# An antibody Fv against a lipocalin-like domain-containing protein

The target was a lipocalin-like domain-containing protein. Its site spanned a helix near the N terminus, several strands and the adjoining loops, with many lysines among acidic and hydrophobic residues.

Target sequence: MKKTALLVLILLIQFSYSQETKISKAELLKAFNETIVQKEKGIINTNSNPWFTDNTNENYFKKDTITLKNAKSYKRDYCKIINWNFYKKDAFCIGNADYCNEPPSQKVTTENDWIKLNVEKEENYLIIELFNQNKLIDKFKILSLEKKESEYEKGKMDYILKLKRLTE

Starting Fv: VH: QVQLVQSGAEVKKPGASVKVSCKASGYDFTDFTIHWVRQAPGQRLEWMGWIDIKFVVEKYSQKFQGRVTITRDTSASTAYMELSSLRSEDTAVYYCAGFVTDETVSDALEYWGQGTLVTVSS VL: DIQMTQSPSTLSASVGDRVTITCRASQSIYGDLAWYQQKPGKAPKLLIYDATSLQSGVPSRFSGSGSGTEFTLTISSLQPDDFATYYCQQHLSRPYTFGQGTKVEIK

In silico complex, binder last:
């Protein structure tokens, strides 16, 4: 009984640690900055190094939890994709691509696709706010950022960013 | 080289408004994030708000929400801070400060204006 | 609001001394802390960003350390130009609060 209660307490403490954001604002912005391939103003590079996520059934816009990957391997089980194409540490152009059929297609970029990113701490979590034309369009809690060396390019890093959408 | 140059000192009566300017040079103005920070005599520095010039995204300290407005004029490469309903405790040196978003991974305030003394007295 | 508390408020030192200034945050700010130097009648000058990174053009006798809630600014060998007031600032959570300052005076 006493040993069981202690083990439960230890597990609760460890669970509490896993609920806290473990990355810093500086680490996140550095990760975004490291993935910028081209710094020419206003140009979407088709060979860019996007942070990409599943958009099957428009799920990027509908789901509460999204996973963005920046990786050299594009192995995935989905063909509709949202891309965050960073051109500054805190600004990106959102891309909407469809690889389900040949030829692949991408929606034409409009002025609604240019995004300012802001990172702040609220309560116990880091959050991301996304703005277009001074309007808040999305807000996310940062769940985790995983960083590992790429399997495909020595000295390059792969990233996995997990976000939980916050409804206002 | 990046430079922030502020408007000159002002003397105001309680209840009036003041608008301080901050002209940026040495980089594309739209790539700046400009903060406003004040310092009353003998007091610590106090953050008031910031503006991202390109996207016109503004954030304010809740203490000043409703009294402070931060704006910019891209044709003049100038940011502005307007503080309304002035009180004697608003007597301070007001600084603009900031960074250029595509040159740094940090939000630390690398560049500072020279400061603008605003005196509020009856 | 995240409160920033500096220690000491005033410090008397001689040229050549090792000076240590501490900054404590009321909650974790990870490494999102900057150190500034301010002389009378002048604007603050950035010394250290992201807790430990030395700003370009700042002498190497300045260093920053710490993470989470406890941070330290160190001047390894105090010079005449270093007599000033030093402030920490967190830039993670609005309002981006400053410490109350540490005045470094000649002994």
């Amino acid at each position: 009984m006493k040993k069981t209660a202690l083990l439960v307490l230890i597990l609760l403490i460890q669970f509490s640690y896993s609920q806290e954001t473990k990355i810093s604002k500086a680490e996140l912005l550095k990760a975004f900055n490291e993935t910028i391939v081209q710094k020419e103003k206003g140009i979407i590079n088709t060979n860019s190094n996007p942070w990409f996520t599943d958009n099957t059934n428009e799920n990027y816009f509908k789901k509460d939890t999204i996973t963005l990957k920046n990786a050299k391997s594009y192995k995935r089980d989905y063909c509709k994709i949202i891309n965050w194409n960073f051109y500054k540490k805190d600004a990106f152009c959102i891309g909407n691509a469809d690889y389900c059929n040949e030829p692949p297609s991408q929606k034409v970029t409009t002025e609604n696709d240019w995004i300012k990113l802001n990172v702040e701490k609220e309560e116990n979590y880091l959050i991301i706010e996304l703005f277009n034309q001074n309007k808040l369009i999305d807000k996310f809690k940062i769940l985790s950022l995983e960083k590992k060396e790429s399997e495909y390019e020595k000295g390059k890093m792969d990233y996995i960013l997990k976000l939980k959408r916050l409804t206002e | 080289q990046v430079q922030l140059v502020q408007s000159g000192a002002e003397v105001k009566k309680p209840g009036a408004s003041v608008k301080v300017s901050c002209k940026a040079s040495g980089y594309d103005f739209t790539d700046f994030t400009i903060h406003w920070v004040r310092q009353a005599p003998g007091q610590r520095l106090e953050w008031m708000g910031w503006i991202d010039i390109k996207f016109v995204v503004e954030k304010y300290s809740q203490k000043f929400q409703g009294r402070v407005t931060i704006t910019r004029d891209t044709s003049a490469s100038t940011a502005y801070m307007e503080l309304s309903s002035l009180r004697s405790e608003d007597t301070a040196v007001y600084y603009c400060a900031g960074f250029v978003t595509d040159e740094t991974v940090s939000d630390a305030l690398e560049y500072w204006g020279q400061g603008t003394l605003v005196t509020v007295s009856s | 609001d995240i409160q920033m508390t500096q220690s000491p408020s005033t410090l008397s030192a001689s040229v050549g001394d090792r000076v240590t200034i501490t900054c404590r945050a009321s909650q974790s700010i990870y490494g999102d802390l900057a150190w500034y130097q301010q002389k009378p009648g002048k604007a603050p000058k950035l010394l250290i960003y992201d807790a430990t990174s030395l700003q370009s053009g700042v002498p190497s006798r300045f260093s920053g350390s710490g993470s989470g809630t406890e941070f330290t600014l160190t001047i390894s060998s105090l010079q005449p130009d270093d007599f000033a007031t030093y402030y920490c600032q967190q830039h993670l959570s609005r309002p981006y609060t400053f410490g109350q300052g540490t005045k470094v005076e000649i002994k």

All structures and binding changes here were computed for each variant, and none was measured. Numbering is sequential along each chain. Binder residues carry VH or VL, and residues without a chain label belong to the target. The parent is the best design at the time a mutant was made.

## CDR-H2 and the CDR3 loops

VH K54E reversed the charge of a CDR-H2 lysine that sat close to K88. The mutant was a better predicted binder and became the parent. The glutamate formed salt bridges with K41 and K88, and both hydrogen-bonded to Y87 and lay against it. Turning a repulsion into an attraction probably accounted for the gain.

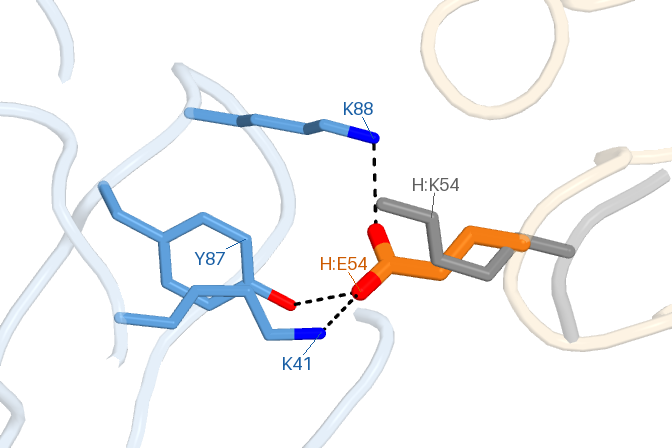
VH K54E beside K41, Y87 and K88, with the old side chain gray, the new one orange and target residues blue. Each close-up shows one of several predicted models, with close polar atoms joined by dashes; the text follows the consensus of the predictions, so the two can differ.

VH E103I replaced a CDR-H3 glutamate that only grazed N33. Predicted binding stayed about the same, and the parent was kept. The isoleucine found no lasting partner and VH V105 lost contact with N33, suggesting that this edge contributed little.

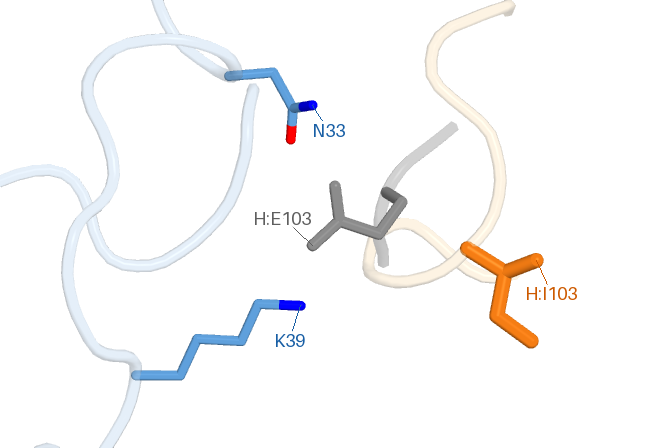
VH E103I with target N33 and K39.

VL L92A shortened a CDR-L3 leucine that rested on K25, K121 and L126. The modelled interface held level, and the edit was not adopted. Alanine kept only K121, adding a backbone hydrogen bond to it, while VL S93 gained contacts with the same lysine. These may have offset the lost packing.

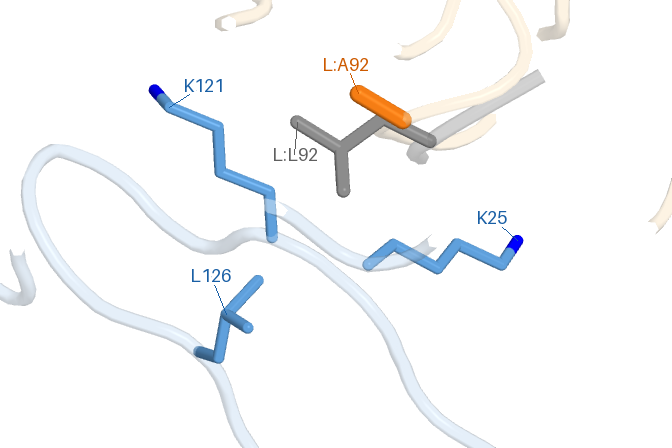
VL L92A with target K25, K121 and L126.

VH K59N changed the CDR-H2 lysine that paired with E129. By the model, the mutant was about as likely to bind as the parent, which stayed. Asparagine made no stable contact, but VH W50 reached K116 and the VH V56 backbone bonded to N134. The salt bridge appeared dispensable or readily compensated.

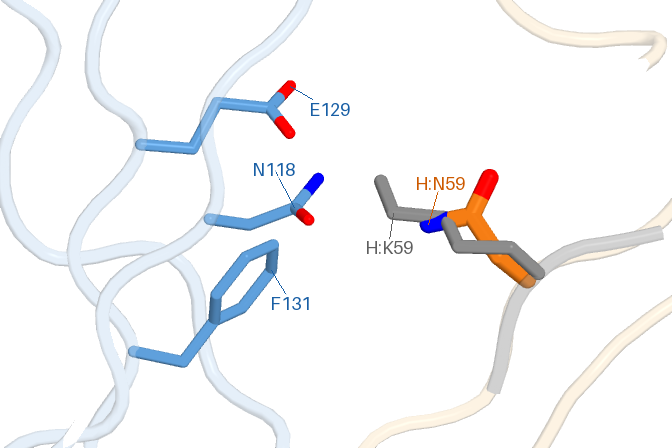
VH K59N with target N118, E129 and F131.

## Contacts with the helix and strands

VL D32F + VL Y96D altered a CDR-L1 aspartate that hydrogen-bonded to the backbone of K25 and A26, and a CDR-L3 tyrosine that bonded to E120. The pair was predicted to impair binding severely and was dropped. The Fv could not be placed reliably. Phenylalanine cannot make the aspartate's bonds, and a new acid might repel E120, but neither effect was isolated.

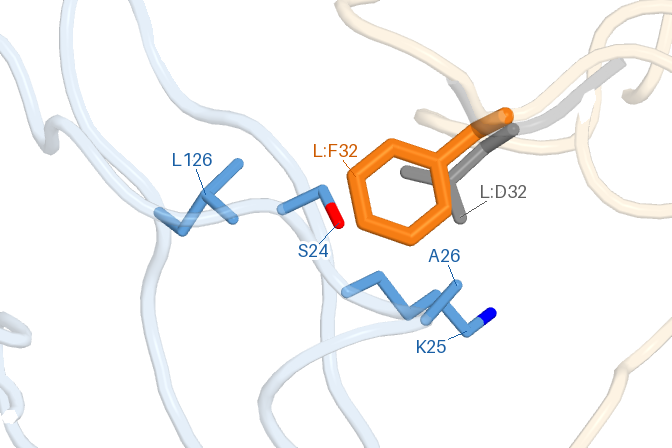
VL D32F, overlaid on the parent's pose, with target S24, K25, A26 and L126.

VH V57D + VL Q27Y replaced a CDR-H2 valine lying against K116 and F131, and a CDR-L1 glutamine bonded to K121. This mutant was a far poorer predicted binder and was discarded. Its placement was too uncertain to read contacts from. A charge against the F131 ring was a plausible cause, although the tyrosine could also have contributed.

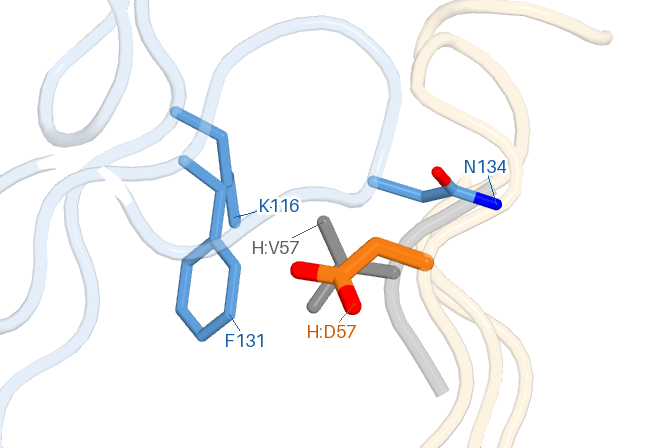
VH V57D, overlaid on the parent's pose, with target K116, F131 and N134.

## VH around K89 and W114

VH T104V swapped a hydroxyl for a methyl group on a CDR-H3 residue that brushed K89. Predicted binding hardly moved, so the parent stood. Valine had no persistent contact and the other contacts were unchanged, which suggested that the hydroxyl mattered little.

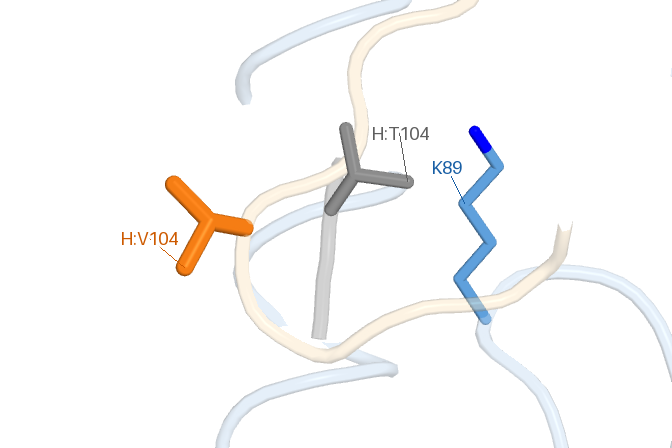
VH T104V with target K89.

VH F55Y + VH F99I edited a CDR-H2 ring nestled against A91, W114, I115 and K116, and a CDR-H3 ring at the fringe of K89. The modelled interface deteriorated, and neither edit was kept. Tyrosine preserved the packing and added a hydrogen bond to Y87, while isoleucine made no regular contact. These contacts did not explain the loss. Burying a hydroxyl or weakening support for CDR-H3 were both possibilities.

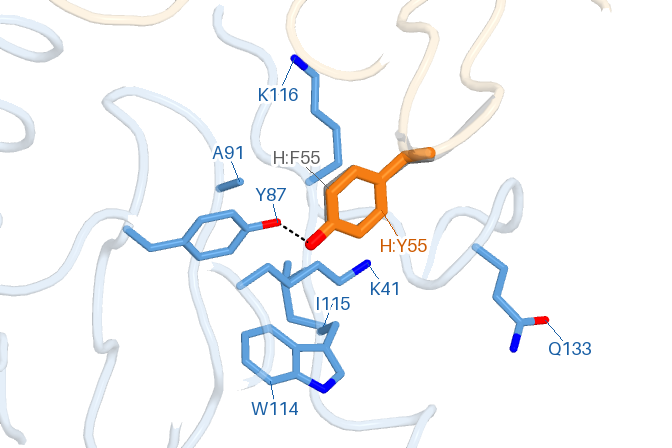
VH F55Y with target Y87, A91, W114, I115 and K116.

## VL around K121 and L126

VL L92H put an imidazole in place of the leucine touching K25, K121 and L126. The mutant was less likely to bind, by the model, and was set aside. Histidine met only K121, VL Q27 and VL S28 lost their bonds to that lysine, and VL Y30 left L126. Since alanine had been tolerated, a bulky polar ring disturbing CDR-L1 seemed a likelier cause than the absence of leucine.

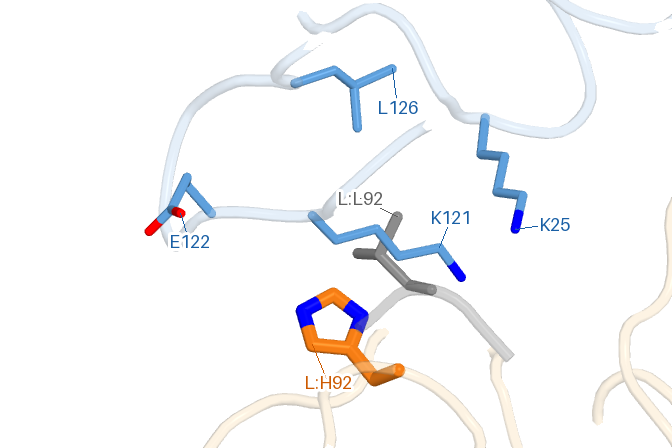
VL L92H with target K25, K121, E122 and L126.

VL Y30I replaced a CDR-L1 tyrosine that bonded to the T21 backbone and lay across T21, I23, S24 and L126. Predicted binding was essentially unchanged, and the parent remained. Isoleucine still covered I23 and S24, which was apparently enough, even though VL Q27 lost its bond to K121.

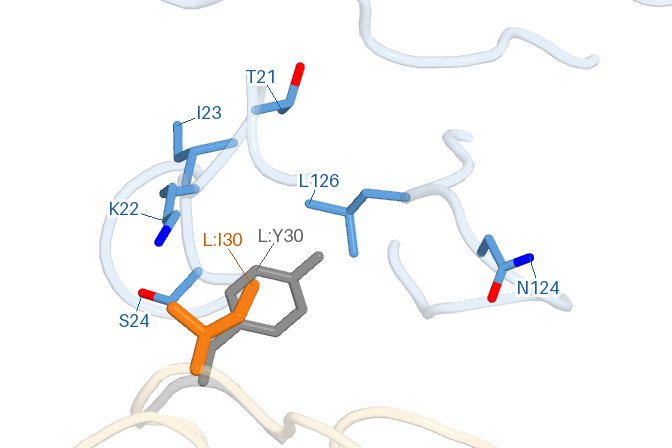
VL Y30I with target T21, I23, S24 and L126.

VH T101I + VL Y30W enlarged that same tyrosine and changed a CDR-H3 threonine that leaned on K88. Together they were predicted to diminish binding and were not carried forward. Isoleucine touched K88 and K89. Tryptophan contacted S24, K121 and L126 but not T21 or I23, and VL Q27, VL L92 and VL Y96 lost contacts. The larger ring may have crowded the VL loops, though its effect could not be separated from the VH edit.

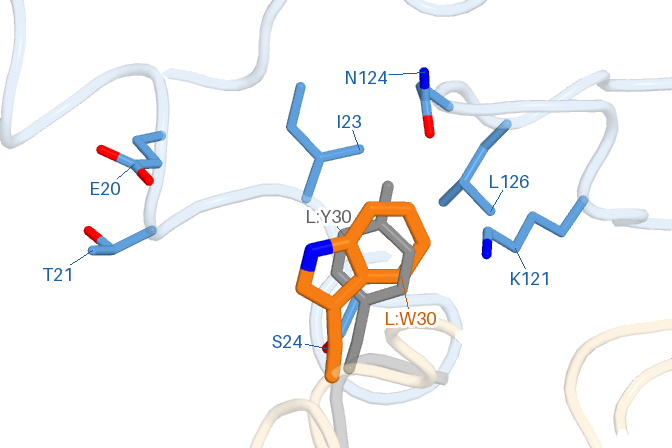
VL Y30W with target T21, I23, S24, K121 and L126.

## The K25 helix and the neighbouring strand

VH V105P + VL D32A changed two residues facing the helix: a CDR-H3 valine against L29, K30 and N33, and the aspartate bonded to the backbone of K25 and A26. The result was a poorer predicted binder, and the parent was retained. Proline only skimmed L29 and K89, alanine had no stable contact, and VL Y30 lost its bond to T21. Either edit could have loosened the hold on the helix.

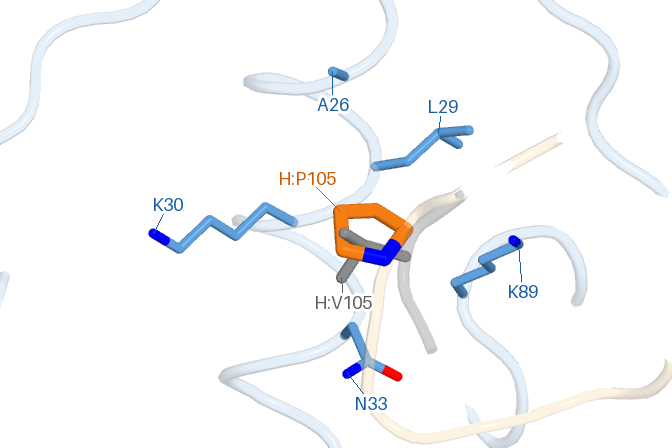
VH V105P with target L29, K30, N33 and K89.

VL S28V altered a CDR-L1 serine whose backbone bonded to K121. The modelled interface was neither better nor worse, and the edit was left out. Valine kept that bond, as expected for a main-chain interaction, although VL Q27 let go of K121.

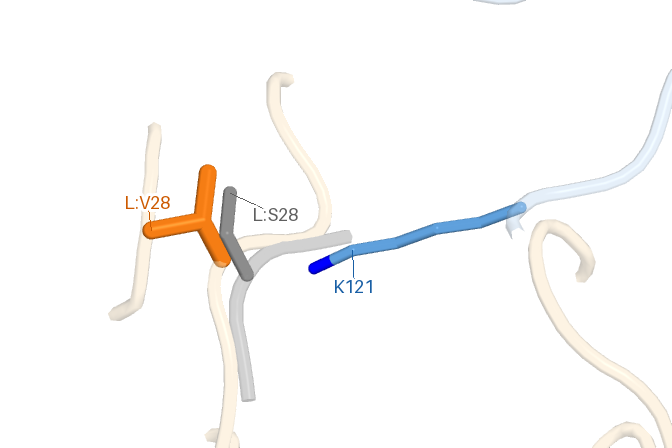
VL S28V with target K121.

VL D32N neutralized the aspartate at K25 and A26 while preserving its shape. The modelled interface deteriorated sharply, and the edit was rejected. Asparagine lost the backbone hydrogen bonds and scarcely reached either residue. A carboxylate probably suited the exposed backbone NH groups at the start of the helix, consistent with the losses in the phenylalanine and alanine double mutants. The contacts did not explain why the alanine double mutant suffered less.

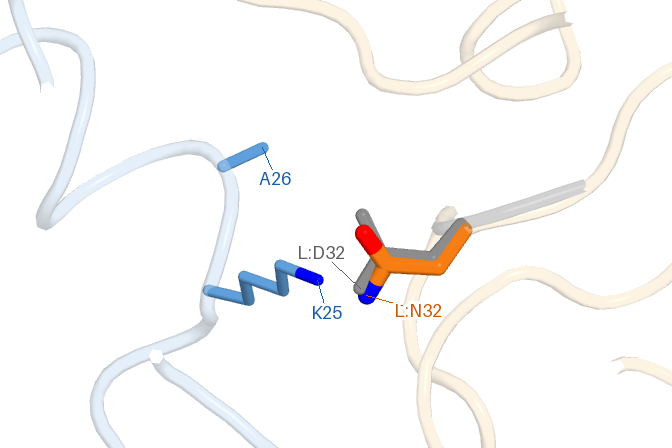
VL D32N with target K25 and A26, the parent overlaid on the mutant's pose.

VL H91D + VL R94K edited a CDR-L3 histidine whose backbone bonded to K25, and an arginine that lay against E120 and formed a salt bridge with it. The pair was predicted to boost binding and became the parent. The aspartate kept the backbone bond. The lysine kept the salt bridge and added a hydrogen bond to N118, despite sitting near the like-charged K25. The VL L92 backbone gained a bond to K25 and VL S93 engaged E120, while VH W50 left N118 and VL Y96 lost its bond to E120. Extra negative charge near K25 and the rearranged bonds may both have helped, but neither edit was tested alone.

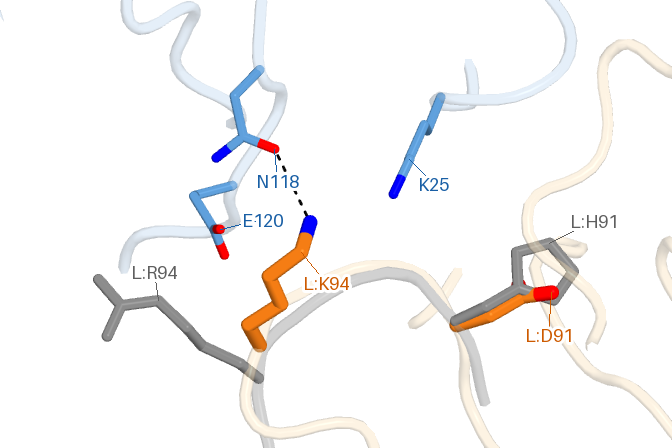
VL H91D + VL R94K with target K25, N118 and E120.

## The whole interface

The best design carried VH K54E + VL H91D + VL R94K. It was a far better predicted binder than the starting Fv, and its interface was modelled with confidence.

Final Fv: VH: QVQLVQSGAEVKKPGASVKVSCKASGYDFTDFTIHWVRQAPGQRLEWMGWIDIEFVVEKYSQKFQGRVTITRDTSASTAYMELSSLRSEDTAVYYCAGFVTDETVSDALEYWGQGTLVTVSS VL: DIQMTQSPSTLSASVGDRVTITCRASQSIYGDLAWYQQKPGKAPKLLIYDATSLQSGVPSRFSGSGSGTEFTLTISSLQPDDFATYYCQQDLSKPYTFGQGTKVEIK

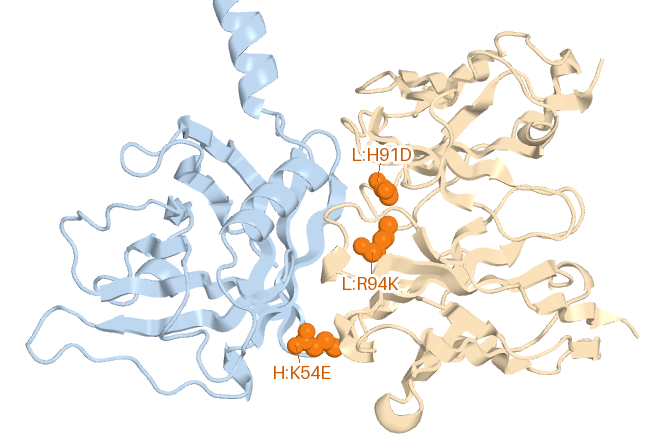
The final complex, with the target pale blue, the binder pale orange and side chains that differ from the start as orange spheres.

The predictions favored acidic residues facing this lysine-rich site. The clearest cases were glutamate at VH 54, beside K41 and K88, and aspartate at VL 32, on the backbone of K25 and A26. Aspartate at VL 91 and lysine at VL 94 were favored as a pair. VH D31, VH D52, VH D102 and VH D107 also formed salt bridges with target lysines, but were never varied.

Hydrophobic packing came from VH F55, VH V57 and VH V105, which appeared worth keeping, though each was changed only in a double mutant. VL 30 accepted tyrosine or isoleucine, and VL 92 leucine or alanine. VH 59, VH 103, VH 104 and VL 28 each tolerated the one substitution tried.

The predictions argued against lysine at VH 54, loss of the charge at VL 32 and histidine at VL 92. With less certainty, they also disfavored aspartate at VH 57 or VL 96, tryptophan at VL 30 and proline at VH 105.